Scientist: How does a small helical protein grip a site made largely of loops, where exposed backbone and polar side chains mingle with greasy patches? Every polar group it covers loses water and needs a new partner. The target is molybdopterin-guanine dinucleotide biosynthesis protein B from Salimicrobium.

Target sequence: MGNPRTLQVVGFRKCGKTTLMNSLVSLATEEGATVVTIKHHGHPSPLILPDEDTDSMQHFRAGADTSIVYGNGVMQMHERCEEEGALSHMYEEAVKRNPDYIFIEGFKQASFPKIVLWRQEEDKRKLMALPQVYMVKEAGLVHEKEEVRRWWEEWIRDTK

Starting minibinder, 63 residues: MTEFERRLEEIRQALLAAIERGDEEEYKRLDREANAVFRANGRSDLEFAMWMLPFADKQDARQ

Predicted starting complex, target first:
């Protein structure tokens, strides 16, 4: 059993990270692969939790350490997690699910291969200074399906 | 203790020191050095990346 193939997508706000992440998931599941995604809230503000209308969110806001709800083939979980060690914890949880792929949006300082999305030249230089930069792409290209498929195919070839 | 383990322990201490003082240039240099040590010892890049995770967590928390 092989290790999951892990790829990060990084970039500044509104550079198309989510668009590329969704494309990577689609390309992987098109091949029948299993995927876990991890996302970092990249702003200094706190993560905005969902509306308190759900019973599960009410339990969590009342102080539950973990709240789980299941319905219609979907499980939703909220868990309190310390800021320090968050990526380590989330990655360990992802590995336990034995996926074929793990795609990570953000966590710029982690040492997985990363696709850097840039919009401004000054930002490009900063992003290229991150650890383990694998590809550097202009942000607008995430909307070009054939470009993204080529990036995917190149990465698959390099990691098989 | 193997030479591999000794080298990684040295890098670990240097990483913790670089994180403590906010030295981002040294952090990147040590990331590259650790990767090279893993590769020189026949270890996968995934094993290297997982070894780095605790340091990445600490580095992000300081930001």
């Amino acid at each position: 059993m092989g290790n999951p193939r892990t790829l990060q997508v990084v970039g500044f706000r509104k550079c198309g990270k989510t668009t590329l992440m969704n494309s990577l998931v689609s390309l992987a599941t098109e091949e029948g692969a299993t995927v876990v995604t991890i996302k970092h809230h990249g702003h200094p503000s706190p993560l905005i939790l969902p509306d308190e209308d759900t019973d599960s969110m009410q339990h969590f806001r009342a102080g539950a350490d973990t709240s789980i709800v299941y319905g219609n083939g979907v499980m939703q979980m909220h868990e309190r997690c310390e800021e320090e060690g968050a990526l380590s914890h989330m990655y360990e949880e992802a590995v336990k699910r034995n996926p074929d792929y793990i795609f990570i949006e953000g966590f710029k300082q982690a040492s997985f291969p990363k696709i850097v999305l840039w919009r401004q030249e000054e930002d490009k230089r900063k992003l290229m200074a991150l650890p383990q930069v694998y590809m550097v792409k202009e942000a607008g290209l995430v909307h070009e399906k054939e470009e993204v498929r080529r990036w995917w195919e190149e990465w698959i070839r390099d990691t098989k | 203790m193997t030479e591999f383990e000794r080298r990684l322990e040295e890098i670990r201490q240097a990483l913790l020191a670089a994180i403590e003082r906010g030295d981002e240039e040294e952090y990147k240099r040590l990331d590259r050095e650790a990767n090279a040590v893993f590769r020189a010892n026949g270890r996968s890049d995934l094993e290297f990346a997982m070894w780095m995770l605790p340091f990445a967590d600490k580095q992000d928390a300081r930001q």

Colleague: All the structures and outcomes here are computed predictions, with no assay behind them. At the start, the binder's helix 3 lies against the target's L87, S88, Y91 and the loop from Q109 to F112, while helix 2 reaches A129, P131 and Q132. Each mutant is compared with the reference, the best design so far.

Scientist: What do Y27N and Q59N do to binding strength?

Colleague: Predicted strength decreases. In helix 2, Y27 grazes the target's Q109, while N27 has no lasting contact. In helix 3, N59 still meets Q109, but the binder's D60 loses it and F48 loses the target's Q132. Shorter side chains may loosen this edge, though neither can be blamed alone.

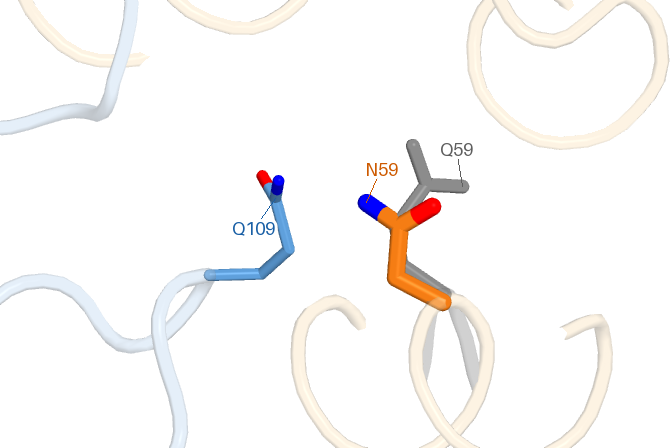
Q59N beside the target's Q109, with the old side chain gray, the new one orange and target residues blue. Each close-up shows one of several predicted models, with close polar atoms joined by dashes; the text follows the consensus of the predictions, so the two can differ.

Scientist: With M52F and L53Y in helix 3, does the binder attach better?

Colleague: No, it is predicted to attach far less well, with no reliable bound arrangement. In the reference, M52 rests on the target's S111, and L53 nestles among L87, S88, Y91 and F112. Two rigid rings may be too bulky there, and burying a tyrosine hydroxyl could add a cost.

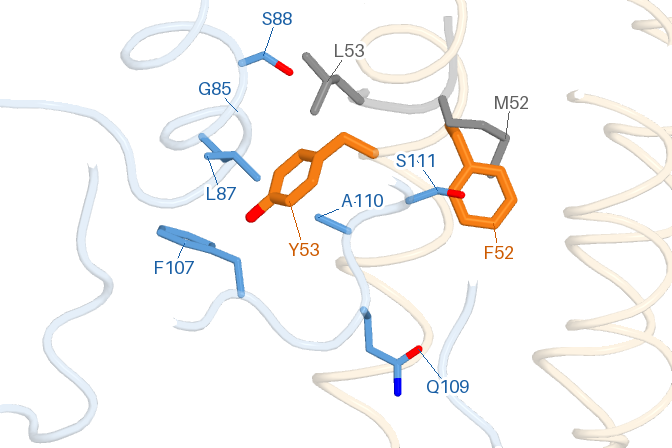
L53Y and M52F, with target residues including L87, S88 and S111.

Scientist: Do K28S, D31Q, L53I and A56S improve or spoil binding?

Colleague: In the model they spoil it. In helix 2, S28 gives up the lysine's contact with the target's A129. Q31 keeps a hydrogen bond to S111 but swaps Q132 for the Q109 backbone. I53 and S56 keep the same partners, and new hydrogen bonds appear elsewhere, so the contacts leave the decline unexplained.

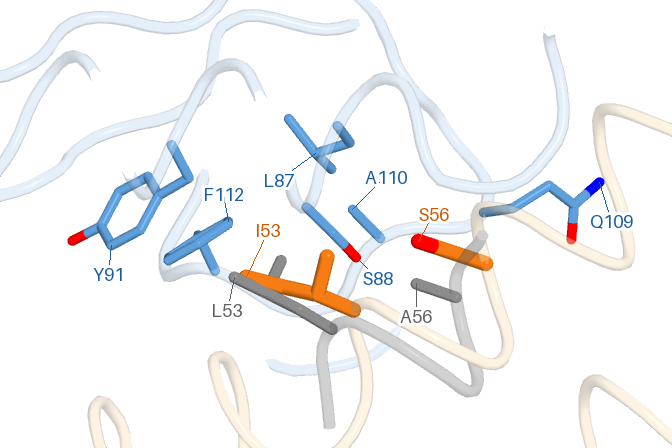
L53I and A56S near the target's L87, Y91, A110 and F112.

Scientist: How do A56I and D60M affect binding strength?

Colleague: Computed strength falls sharply, and the binder's placement becomes uncertain. Late in helix 3, the small A56 sits against the target's Q109 and A110, and D60 against Q109. Isoleucine may crowd that loop, although the loss of the acid could also matter.

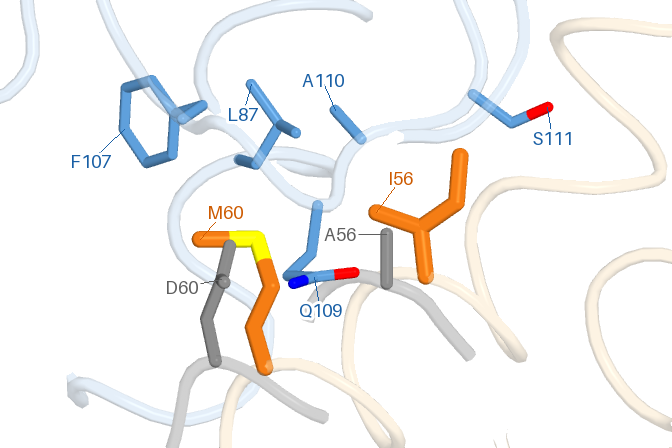
A56I and D60M near the target's F107, Q109 and A110.

Scientist: Does it attach better after E25A and D60E?

Colleague: Yes, it is predicted to, and this becomes the reference. Position 25 in helix 2 makes no lasting target contact either way. The longer E60 only brushes the target's H40, K108 and Q109, while the binder's Y27 gains a hydrogen bond to the Q109 backbone. That bond may help, but the credit can't be divided.

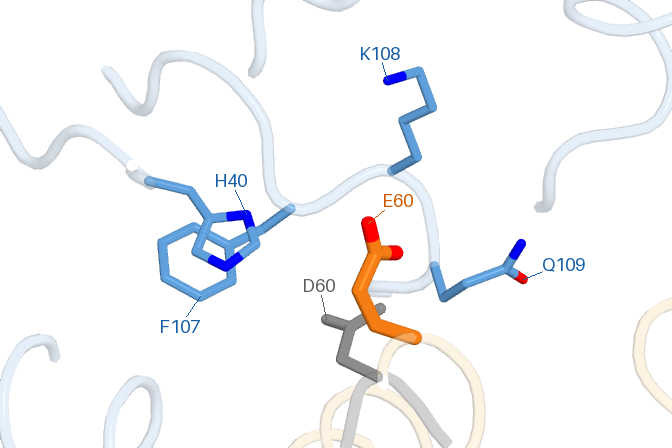
D60E with the target's H40, F107, K108 and Q109.

Scientist: Does F48T help or harm?

Colleague: It does great harm to predicted binding, leaving no dependable model of the complex. From helix 3, F48 covers the target's S111 and Q132. Threonine probably cannot replace that broad face, even though its polarity might seem to suit those neighbours.

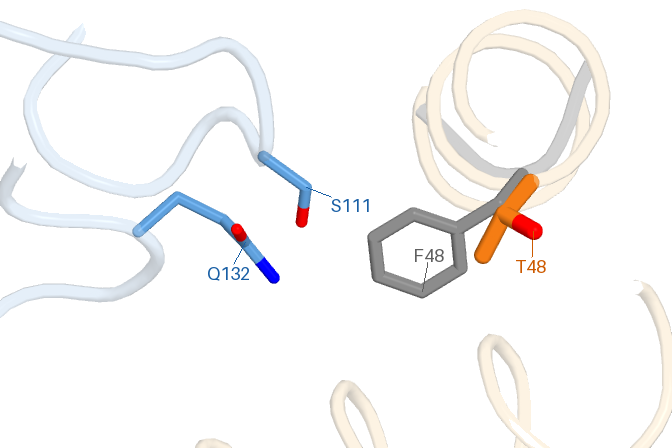
F48T beside the target's S111 and Q132.

Scientist: What is the impact of Y27E, L46F, D57E and K58L?

Colleague: Predicted strength drops steeply, and the binder has no clear seat. The mutations disturb Y27's bond to the target's Q109, L46's contact with N3 and Y91, D57's bond to the G85 backbone, and K58's salt bridge with E84. Leucine cannot keep that charge pair, but any of the four could contribute.

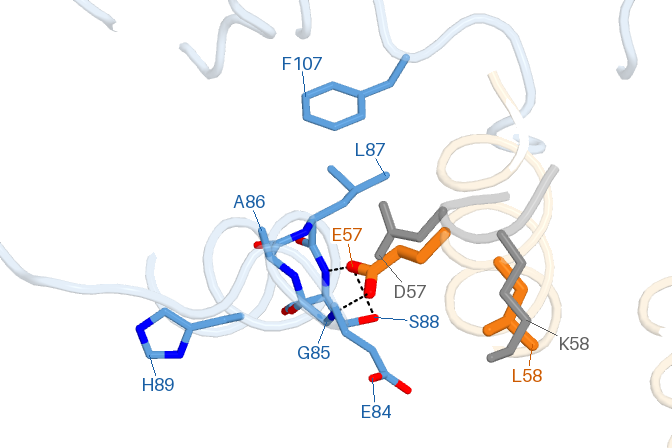
D57E and K58L along the target's stretch from E84 to H89.

Scientist: Is attachment any better with M52I?

Colleague: No, the prediction is far worse, with no trustworthy docking. The flexible M52 lies against the target's S111. Isoleucine is also greasy, but it branches next to the backbone and reaches less far, so shape seems to matter here.

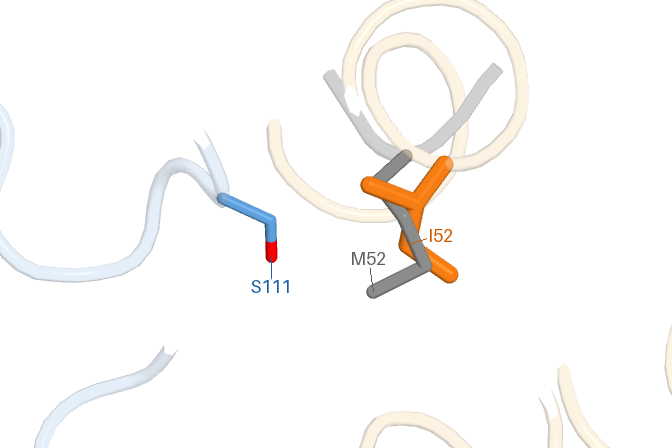
M52I next to the target's S111.

Scientist: Do L46Q and Q59M tend to improve binding or spoil it?

Colleague: They are predicted to improve it, and both carry forward. Early in helix 3, L46 leans on the target's N3 and Y91, whereas Q46 hydrogen-bonds to Y91. M59 stays against Q109, though the binder's A56 loses that contact. An amide may suit the polar surroundings of 46, but neither mutation is tested alone.

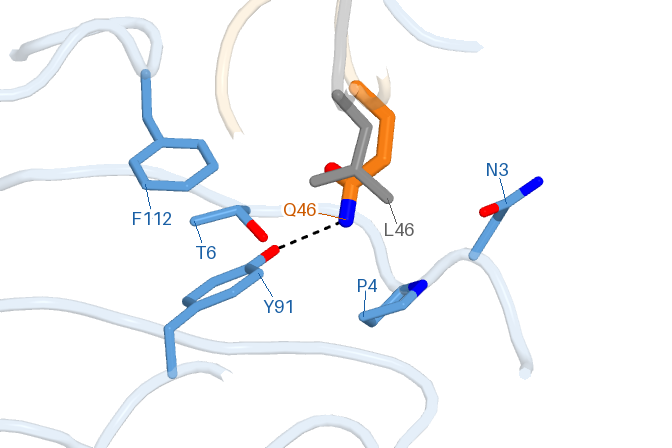
L46Q with target residues including N3, P4 and Y91.

Scientist: What happens to strength with Y27E, F48W, A56V and K58V?

Colleague: It is expected to fall a long way, and the modelled complex is unreliable. The mutant replaces Y27 at the target's Q109, enlarges the ring over S111 and Q132, adds bulk against A110 and removes the salt bridge to E84. Crowding and lost polar pairing are both plausible causes.

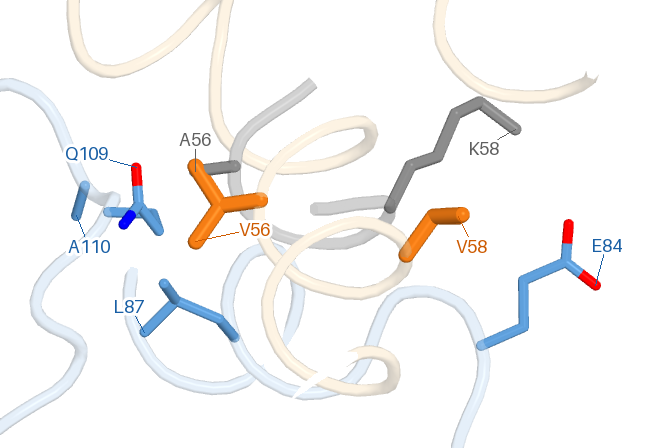
A56V and K58V near the target's E84, L87, Q109 and A110.

Scientist: Does the binder hold on better with D31I and P54H?

Colleague: No, it is modelled as holding far less well, without a convincing position. D31 hydrogen-bonds to the target's S111 and Q132, which an isoleucine side chain cannot do. P54 in helix 3 only skims S88. The lost bonds are a likely cause, though replacing proline may also reshape the helix.

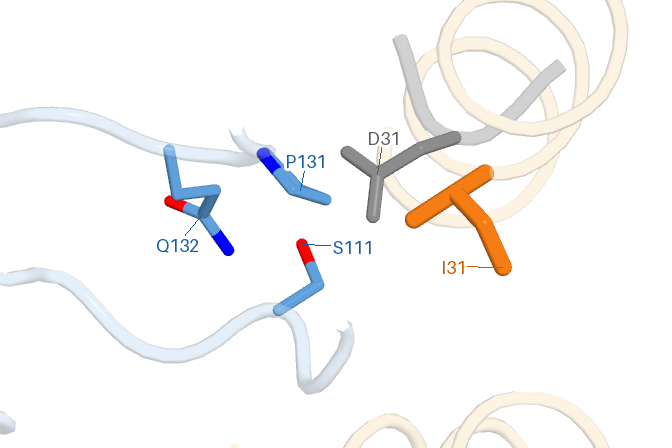
D31I with the target's S111, P131 and Q132.

Scientist: Is M59L a gain or a loss?

Colleague: A predicted loss. Leucine still touches the target's Q109, but the binder's Y27 loses its bond to that residue's backbone. The branched side chain may shift how the loop sits between the binder's helices.

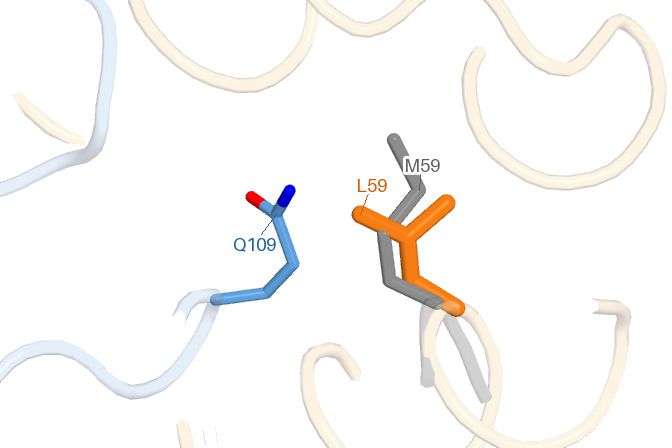
M59L beside the target's Q109.

Scientist: How does K28V change binding strength?

Colleague: Computed strength increases, giving a new reference. In the previous one, K28 hydrogen-bonds to the target's M128 backbone and touches A129 and L130. V28 gives up the bond and settles on L130 and P131, and the binder's Y27 now reaches P131 too. A compact hydrophobic group apparently suits this nonpolar patch better than a long charged one.

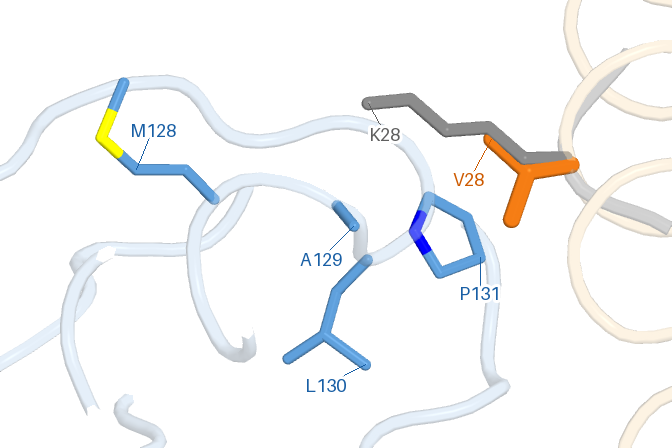
K28V with the target's M128, A129, L130 and P131.

Scientist: Does it attach better with F55L?

Colleague: No, about as before in the prediction, so F55 stays. Although it belongs to helix 3, neither side chain keeps up a contact with the target, which probably explains the tolerance.

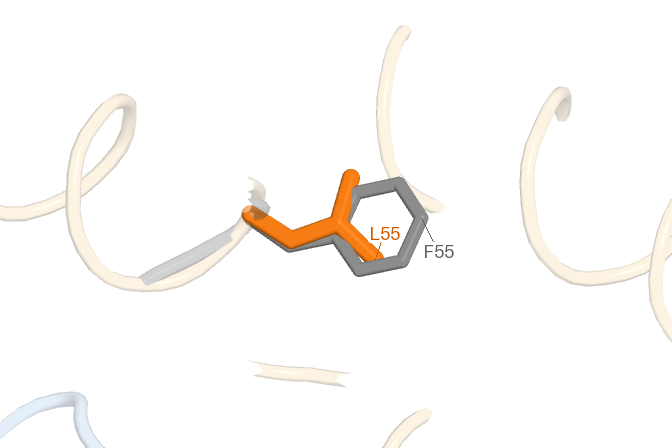
F55L, with no target residue close enough to be drawn.

Scientist: Do E10A, E24Q, Q46Y and A56G improve or spoil things?

Colleague: They improve predicted binding, and all join the reference. In helix 2, E24 only grazes the target's Q109, while Q24 hydrogen-bonds to it and to the A129 backbone. Q46, by now lying against N3 and P4, becomes a ring that also covers Y91. G56 touches A110 more lightly than alanine, and position 10 in helix 1 makes no lasting contact. A few contacts disappear elsewhere. The amide and the ring are plausible contributors, but neither is isolated.

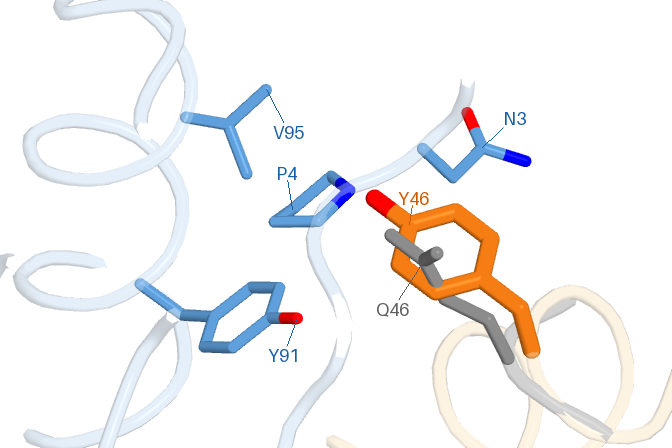
Q46Y with the target's N3, P4, Y91 and V95.

Scientist: What effect do P54T and Q63H have on strength?

Colleague: Predicted strength decreases. T54 skims the target's S88 as proline does, and H63 at the binder's tip loses a faint contact with Q109. Farther off, the binder's D31 and N35 lose their bonds to Q132, and Y46 loses P4. That suggests a shift of the whole binder, perhaps from removing the proline.

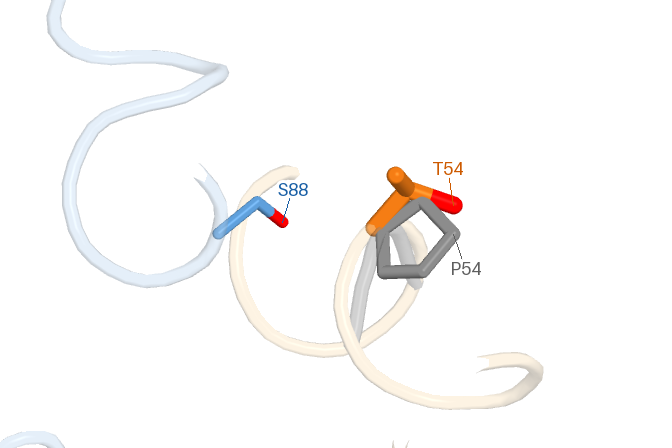
P54T near the target's S88.

Scientist: Is attachment better after E60A?

Colleague: No, it is predicted to be much the same, and E60 stays. In the current reference, E60 lies against the target's F107 and hydrogen-bonds to the backbone of K108 and Q109, while alanine just brushes Q109. Those bonds may only repay the cost of stripping water from the carboxylate.

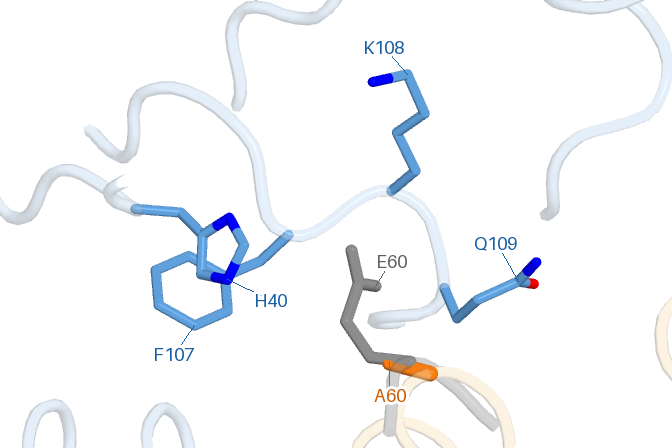
E60A with the target's H40, F107, K108 and Q109.

Scientist: Do D31E, L53F, P54Q and D57E help or harm?

Colleague: They harm modelled binding, so the reference stands. E31 keeps its bonds to the target's S111 and Q132, F53 adds a contact with S88, and Q54 drifts clear of it. E57 trades the aspartate's bonds to S88 for the backbone of G85 and A86, keeping L87. The binder's V28, N35 and Y46 each lose a contact, so the larger side chains may push things out of register.

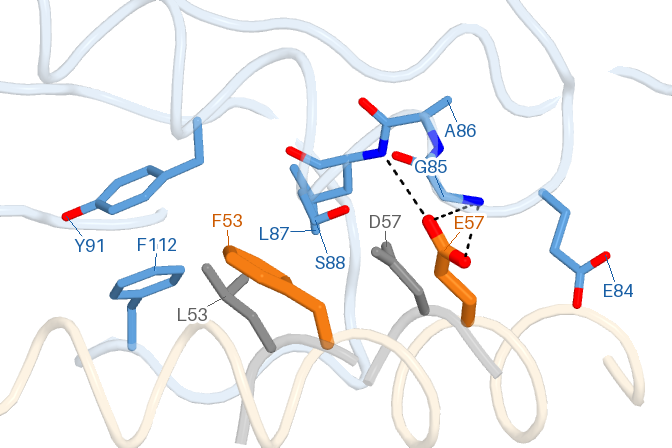
D57E and L53F with target residues including G85, L87, S88, Y91 and F112.

Scientist: Which design is best overall?

Colleague: The one carrying E10A, E24Q, E25A, K28V, L46Y, A56G, Q59M and D60E. It is predicted to bind far better than the start, with a confidently modelled interface.

Its sequence: MTEFERRLEAIRQALLAAIERGDQAEYVRLDREANAVFRANGRSDYEFAMWMLPFGDKMEARQ

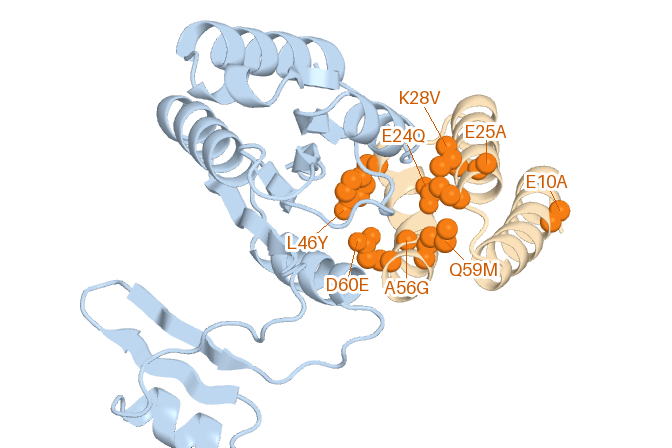
The whole final complex, with the target pale blue, the binder pale orange and side chains that differ from the start as orange spheres.

Scientist: So what does this target want from a binder?

Colleague: The predictions favor closely fitted side chains with polar anchors around them. Single mutations give the clearest evidence: phenylalanine over threonine at binder position 48, methionine over isoleucine at 52 and over leucine at 59, and valine over lysine at 28, facing the target's L130 and P131.

Combined mutants suggest keeping L53 among the target's L87, Y91 and F112, with a tyrosine at 46 against Y91 and a tiny residue at 56. The favored polar set is the binder's Q24 and Y27 toward Q109, D31 and N35 toward Q132, D57 toward L87 and S88, and K58 opposite E84. Positions 55 and 60 tolerate the smaller residues tried. The predictions argue against bulk at 53 or 56 and against replacing P54, the aspartate anchors or the lysine of the salt bridge, though those changes all come with other mutations.